A tryptophan on a helix, with an asparagine beside it and a methionine a turn away, marked the binding site on the target, a DUF7673 domain-containing protein from Hyphomicrobiales. The binder was a nanobody. All structures and binding effects described here were predicted by computation, not measured.

Target sequence: MDETTRAAFERLLTIARSDTGQSRRVADFILAWWNAMDLGGFDIADLFAVDEAIARDMATVFAYVASRPVAEYPEAYRTEIEDVIQQWRPDVWAKATEAV

Starting nanobody: QVQLQESGGGLVQAGGSLRLSCAASGRTISDYAMGWFRQAPGKEREFVATISSSGGSTYYTDSVKGRFTISRDNAKNTVYLQMNSLKPDDTAVYYCAARNLLSPPGSSEPYYAYWGQGTQVTVSS

In silico complex, binder last:
Amino acid sequence: MDETTRAAFERLLTIARSDTGQSRRVADFILAWWNAMDLGGFDIADLFAVDEAIARDMATVFAYVASRPVAEYPEAYRTEIEDVIQQWRPDVWAKATEAV
Amino acid sequence: QVQLQESGGGLVQAGGSLRLSCAASGRTISDYAMGWFRQAPGKEREFVATISSSGGSTYYTDSVKGRFTISRDNAKNTVYLQMNSLKPDDTAVYYCAARNLLSPPGSSEPYYAYWGQGTQVTVSS
């Protein structure tokens, strides 16, 4: 992951771990990359409901993902992404921690 | 924590069908996404299909799409792979696998924590 993409993703991750009106939409974006199958997808119309800077960071990350020749996930951020899951997908978190 | 046991494999002629079952014990499969993998002689084990914990989402590798169907019955703690229009290239040992809901999905073996012993499927010409 190049520095520009990493910086964009880290800004998004910080927002998703906060408690603002936009944080849920940013969480939806991050979790759609991580595991949309179990955590839900991202509604493209939410691009109209976030700040322009946030939408640009989403576009940067999306362009990176689109350029991957094989499936790739942001594994280095697993701990932070699990915090996002716990905050924004509490029912999935409860099932998964009971299973482990 | 969860133990998986495949059954339903066997010898079948090309064009035929088989239904594989994966019985789970130790834990309920409702807490896991489930997958099927296969390994042909001399090849690496490859992803075949996966189903979400709720059963609402499924994904298939391209070579089986339209011919294979993954399903689950959480009340029976069992996952199925219905295989139709079988080809000799489908000959492999088929493995059932379970992954934690917190991990990324899909085709990658490292995301699957629990595996069965496998069941042999042989498709003759």

Numbering ran sequentially along each chain, not by an antibody scheme. Of the nanobody's three binding loops, CDR3 made most of the initial contacts. Its R99 formed a salt bridge with target D38, L101 and L102 lay against helical residues, and P104, P105 and Y111 gathered around target Y73. CDR2 covered target M37, and CDR1 approached the target's C terminus.

## Step 1: Positions 30 and 58

Mutating S to E at position 30 and T to W at position 58 produced tighter predicted binding. Before and after, position 30 in CDR1 only grazed target K95, and position 58 in CDR2 only grazed target M37, so the contacts did not explain the gain. Both mutations entered the current lead.

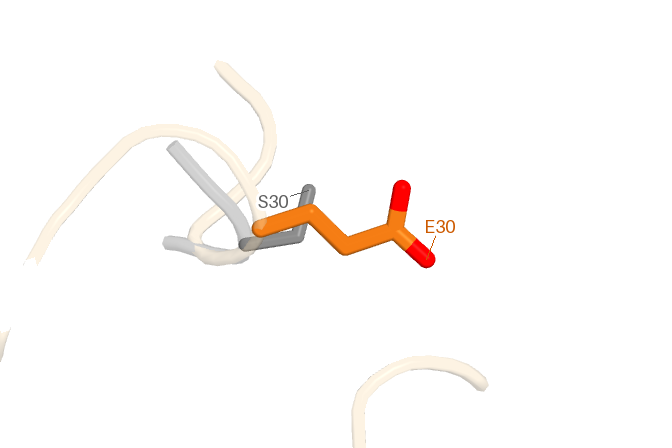
S to E at position 30, with no target residue near enough to draw; close-ups show old side chains gray, new ones orange and target residues blue. Each close-up shows one of several predicted models, with close polar atoms joined by dashes; the text goes by what most predictions agree on, which may be fewer bonds.

## Step 2: Positions 30 and 52

The variant with E to N at position 30 and S to L at position 52 was a far weaker predicted binder than the current lead. It could not be placed reliably and was dropped. S52 had rested against target M37, where leucine may have fitted poorly, although neither mutation was isolated.

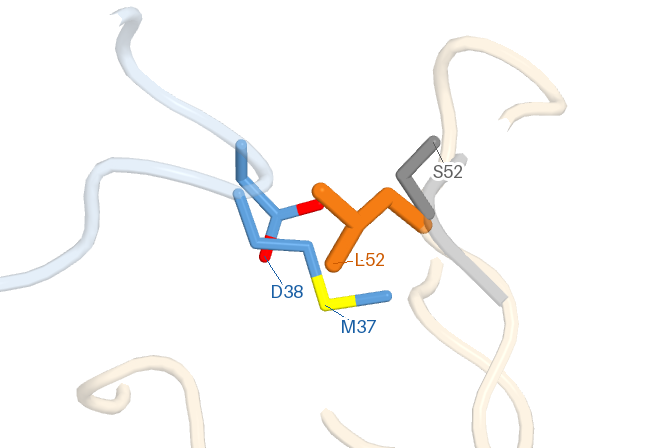
S to L at position 52, overlaid on the earlier pose, with target M37 and D38.

## Step 3: Positions 101 and 111

With L to N at position 101 and Y to F at position 111, the modeled complex seemed far more loosely bound, and its geometry was uncertain. L101 had contacted target D38 and V92, while Y111 hydrogen-bonded to target E75. Losing either the leucine's nonpolar surface or the tyrosine's hydroxyl could have been responsible.

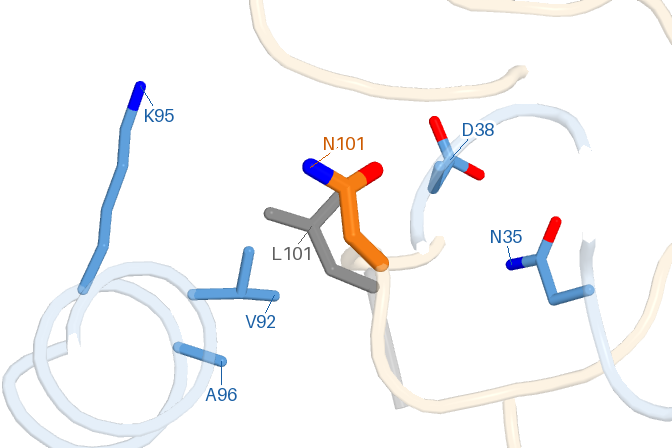
L to N at position 101, with target N35, D38 and V92.

## Step 4: Position 52

The model indicated that S to G at position 52 left the interface about as strong as before. Packing against target M37 dwindled to marginal contact with M37 and D38, suggesting that the serine side chain contributed little. The current lead kept S52.

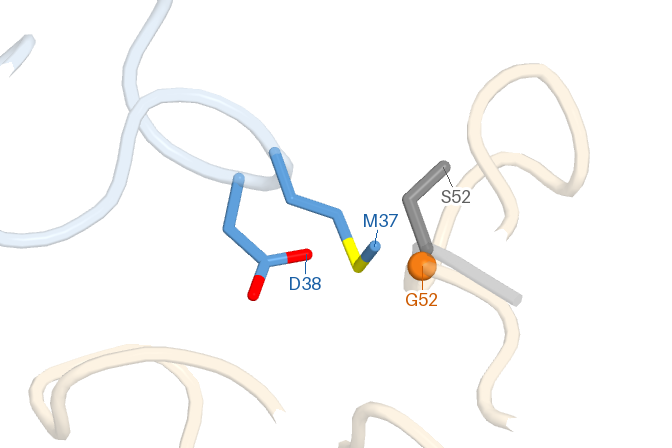
S to G at position 52, with target M37 and D38.

## Step 5: Positions 52, 104 and 111

Modeled together, S to T at position 52, P to K at position 104 and Y to E at position 111 appeared to impair binding severely. No dependable arrangement emerged. P104 had lain against target W34 and Y73, rings that suit a compact proline, and glutamate at 111 may have been repelled by target E75.

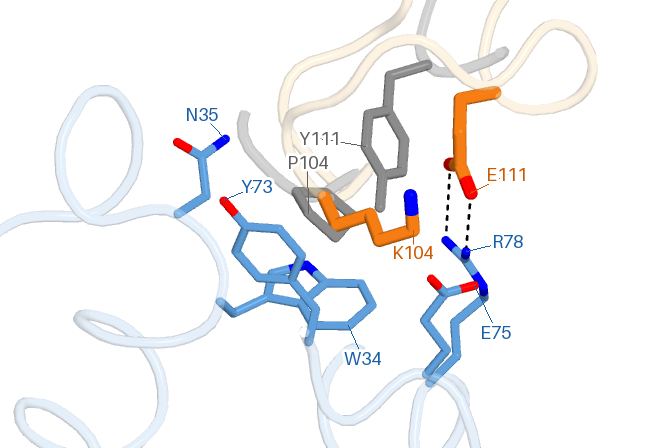
P to K at position 104 and Y to E at position 111, with target W34, Y73 and E75.

## Step 6: Positions 31, 99 and 104

After D to T at position 31, R to L at position 99 and P to A at position 104, predicted binding trailed far behind the current lead's. The placement was unreliable. Leucine could not reproduce the salt bridge from R99 to target D38, a plausible cost, but the CDR1 mutation and the lost proline may also have mattered.

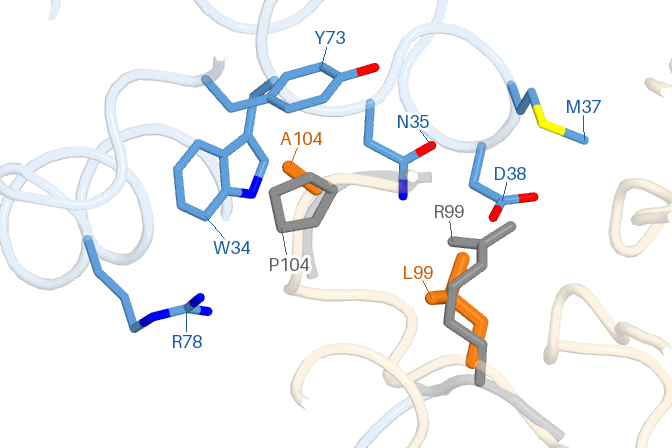
R to L at position 99 and P to A at position 104, with target W34, D38 and Y73.

## Step 7: Positions 53 and 104

Mutating S to Y at position 53 and P to E at position 104 produced much weaker predicted binding, without a credible docked structure. S53 in CDR2 had scarcely reached target D38. Tyrosine added bulk there, while glutamate probably made a poor neighbor for the rings of target W34 and Y73.

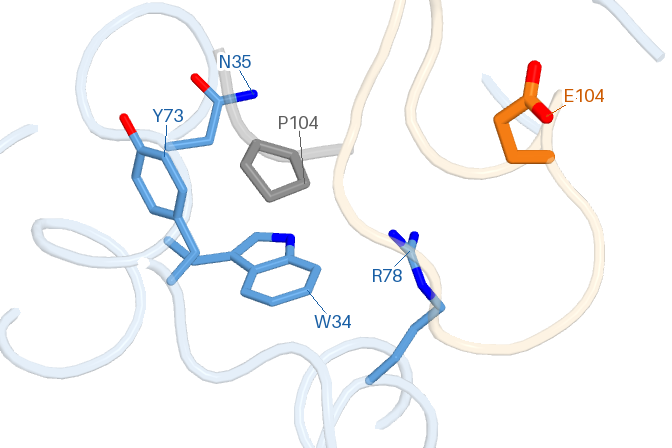
P to E at position 104, overlaid on the earlier pose, with target W34 and Y73.

## Step 8: Positions 52, 102 and 104

The variant with S to E at position 52, L to K at position 102 and P to V at position 104 was a far weaker predicted binder. Its contacts could not be assigned. L102 had occupied a hydrophobic patch formed by target I85, W93 and A96, and burying a charge there was one likely penalty.

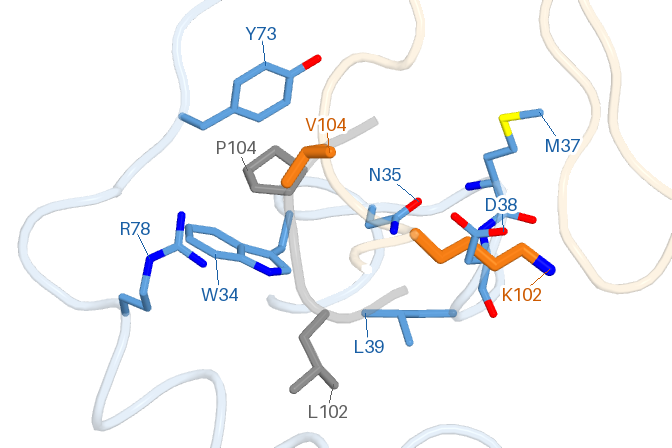
L to K at position 102 and P to V at position 104, overlaid on the earlier pose, with target W34, N35 and Y73.

## Step 9: Positions 101 and 104

With L to H at position 101 and P to I at position 104, the computed complex seemed much looser and had no well-defined orientation. Histidine brought polarity where leucine had met target V92, and isoleucine removed proline's backbone constraint. Either might have unsettled CDR3.

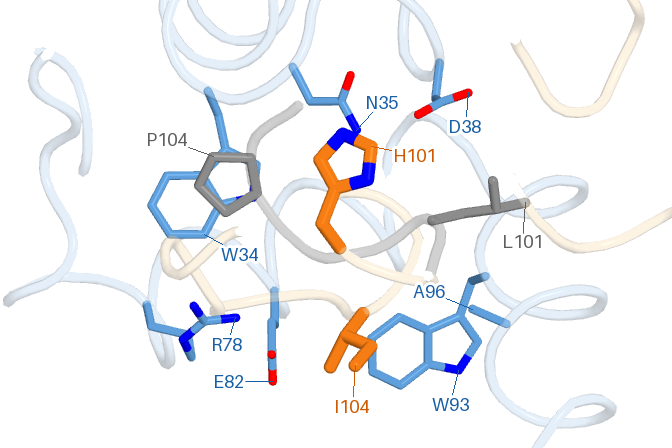
L to H at position 101 and P to I at position 104, overlaid on the earlier pose, with target W34, N35 and D38.

## Step 10: Positions 31, 101 and 104

According to the model, D to S at position 31, L to I at position 101 and P to A at position 104 weakened the interface. I101 kept the backbone hydrogen bond to target N35, and A104 still met target W34 and Y73. In CDR1, however, position 31 and Y32 lost their hold on target A99, although R27 gained contact with target V100. The cost may have arisen there or from a subtly poorer CDR3 fit.

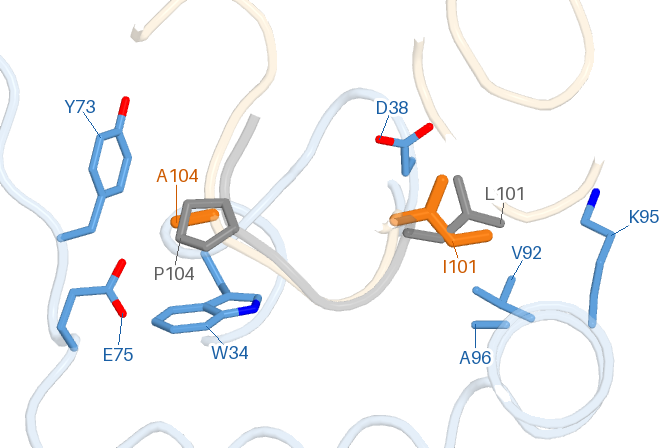
L to I at position 101 and P to A at position 104, with target W34, D38, Y73 and V92.

## Step 11: Position 58

When modeled, W to R at position 58 appeared to impair binding. Both side chains merely brushed target M37, and an unfavorable approach of binder D31 to target E98 disappeared, so the contacts offered no explanation. W58 stayed.

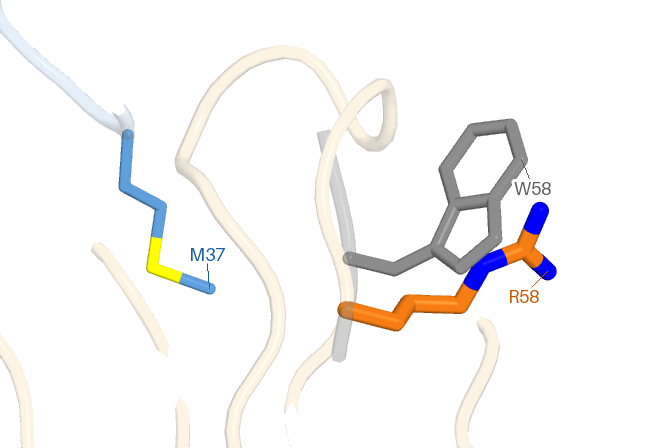
W to R at position 58, with target M37.

## Step 12: Positions 53, 102 and 105

With S to N at position 53, L to F at position 102 and P to I at position 105, predicted binding fell far short of the current lead's. No trustworthy complex resulted. Phenylalanine may have been too large for the patch around target I85 and W93, or isoleucine too bulky where P105 had met target N35 and Y73.

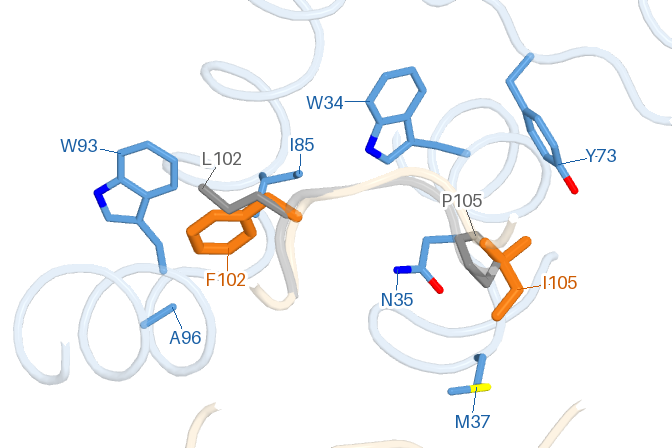
L to F at position 102 and P to I at position 105, with target N35, Y73, I85 and W93.

## Step 13: Positions 102, 111 and 112

Mutating L to W at position 102, Y to S at position 111 and Y to K at position 112 gave far weaker predicted binding and left the docking unresolved. Tryptophan possibly overfilled the leucine's site, and serine was probably too short to reach target E75. Y112 had made no consistent target contact.

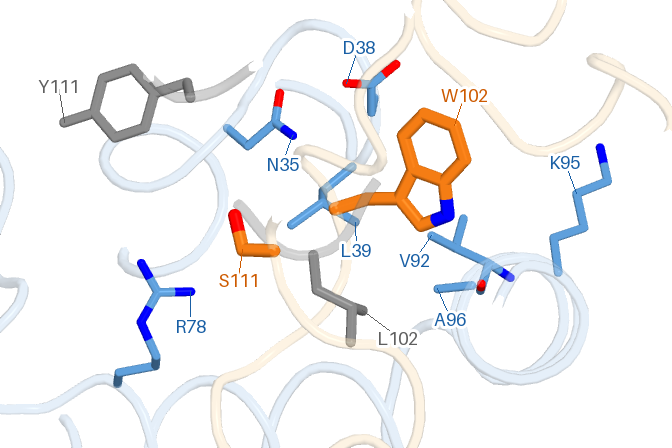
L to W at position 102 and Y to S at position 111, overlaid on the earlier pose, with target N35, V92 and A96.

## Step 14: Position 51

The variant with I to V at position 51 was essentially no different from the current lead in predicted binding. Either residue only skimmed target M37, so trimming this CDR2 side chain apparently mattered little. I51 was retained.

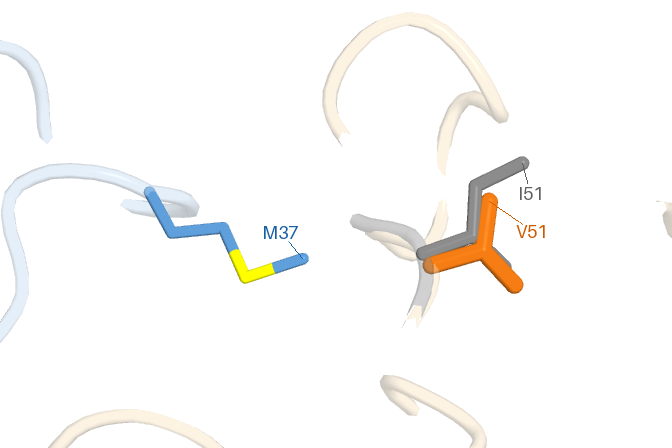
I to V at position 51, with target M37.

## Step 15: Positions 31, 57 and 105

With D to E at position 31, S to L at position 57 and P to A at position 105, the modeled complex seemed more tightly bound, and all three mutations were carried forward. Unlike proline, alanine has a backbone NH to donate. A105 formed a backbone-to-backbone hydrogen bond with target W34, and its backbone also bonded to target Y73.

E31 barely reached target E98, perhaps easing charge repulsion, although it and binder Y32 no longer contacted target A99. L57 lay against target M37, as serine had. The new hydrogen bonds were a plausible source of the gain, but no mutation was isolated.

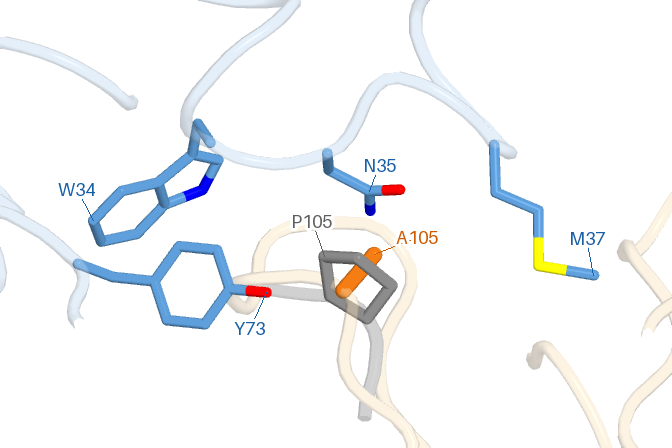
P to A at position 105, with target W34, N35 and Y73.

## Step 16: Position 104

The model indicated that P to S at position 104 greatly weakened the interface. Serine still touched target W34 and Y73 and even hydrogen-bonded to target E75. Yet the backbone bonds from L101 to target N35 and from A105 to target Y73 vanished, leaving A105 simply resting on that ring, and Y111 lost its packing there. Proline's rigidity probably held the surrounding loop in shape, and P104 remained.

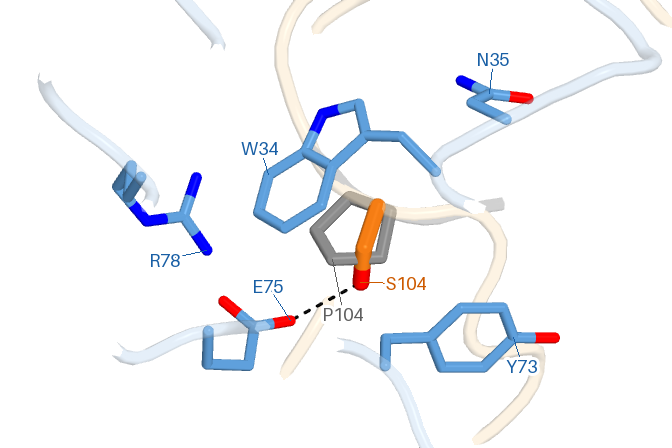
P to S at position 104, with target W34, Y73 and E75.

## Step 17: Position 57

Modeled alone, L to S at position 57 appeared to enhance binding, and this reversion became the current lead. Both residues contacted target M37, leaving the preference unexplained. The result implied that the gain in step 15 had come from E31, A105 or both.

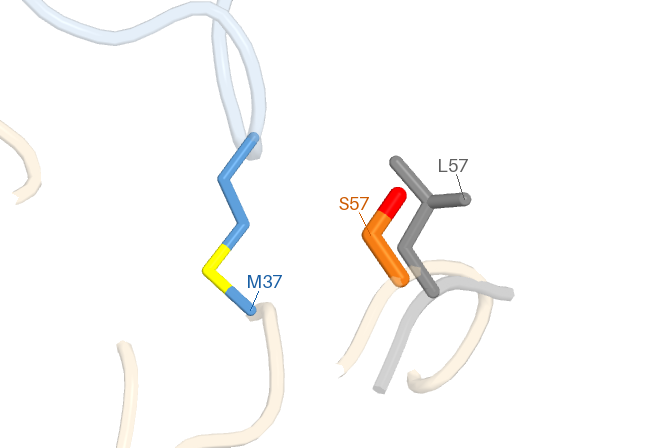
L to S at position 57, with target M37.

## Step 18: Positions 50, 52 and 102

After T to K at position 50, S to D at position 52 and L to I at position 102, predicted binding trailed that of the current lead. I102 preserved the leucine's contacts and added target E82, while K50 and D52 still met target M37. Charges beside that nonpolar methionine, or isoleucine's different branching, may have been unfavorable.

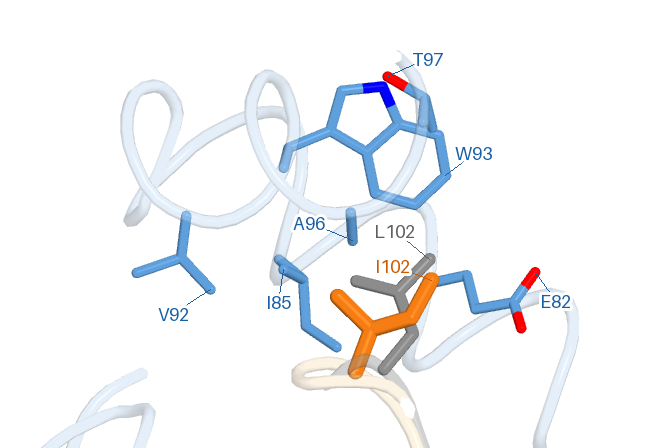
L to I at position 102, with target E82, I85, W93 and A96.

## The resulting design

The best design came from step 17. It carried S to E at position 30, D to E at position 31, T to W at position 58 and P to A at position 105. Its predicted binding was far better than the starting nanobody's, with moderate confidence in the modeled interface.

Final nanobody: QVQLQESGGGLVQAGGSLRLSCAASGRTIEEYAMGWFRQAPGKEREFVATISSSGGSWYYTDSVKGRFTISRDNAKNTVYLQMNSLKPDDTAVYYCAARNLLSPAGSSEPYYAYWGQGTQVTVSS

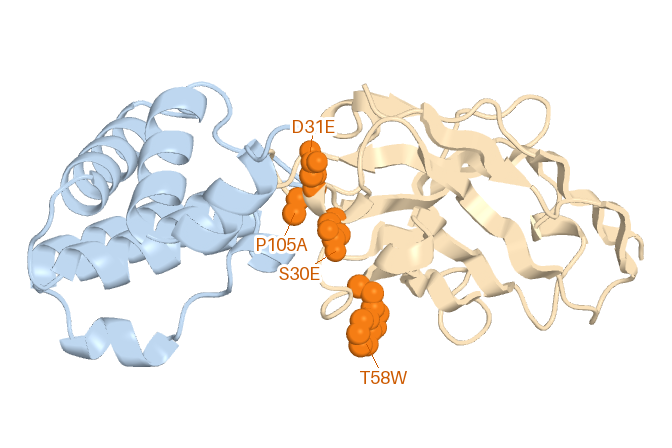
The final complex, with the target pale blue, the binder pale orange and side chains differing from the start as orange spheres.

For this target, the predictions favored a CDR3 whose backbone hydrogen-bonded to target W34, N35 and Y73. A rigid proline at binder position 104 had the most direct support, and the best design followed it with a small alanine offering a free NH. Combined mutations suggested keeping leucines at 101 and 102 against target V92 and the I85, W93 and A96 patch, arginine at 99 opposite target D38, and tyrosine at 111 beside target E75.

In CDR2, the predictions favored small, uncharged residues at 50, 52 and 57 around target M37, and tryptophan over arginine at 58. They argued against replacing P104 and, less conclusively, against charged or aromatic side chains at 102, polar ones at 101, and added charge at 50 and 52.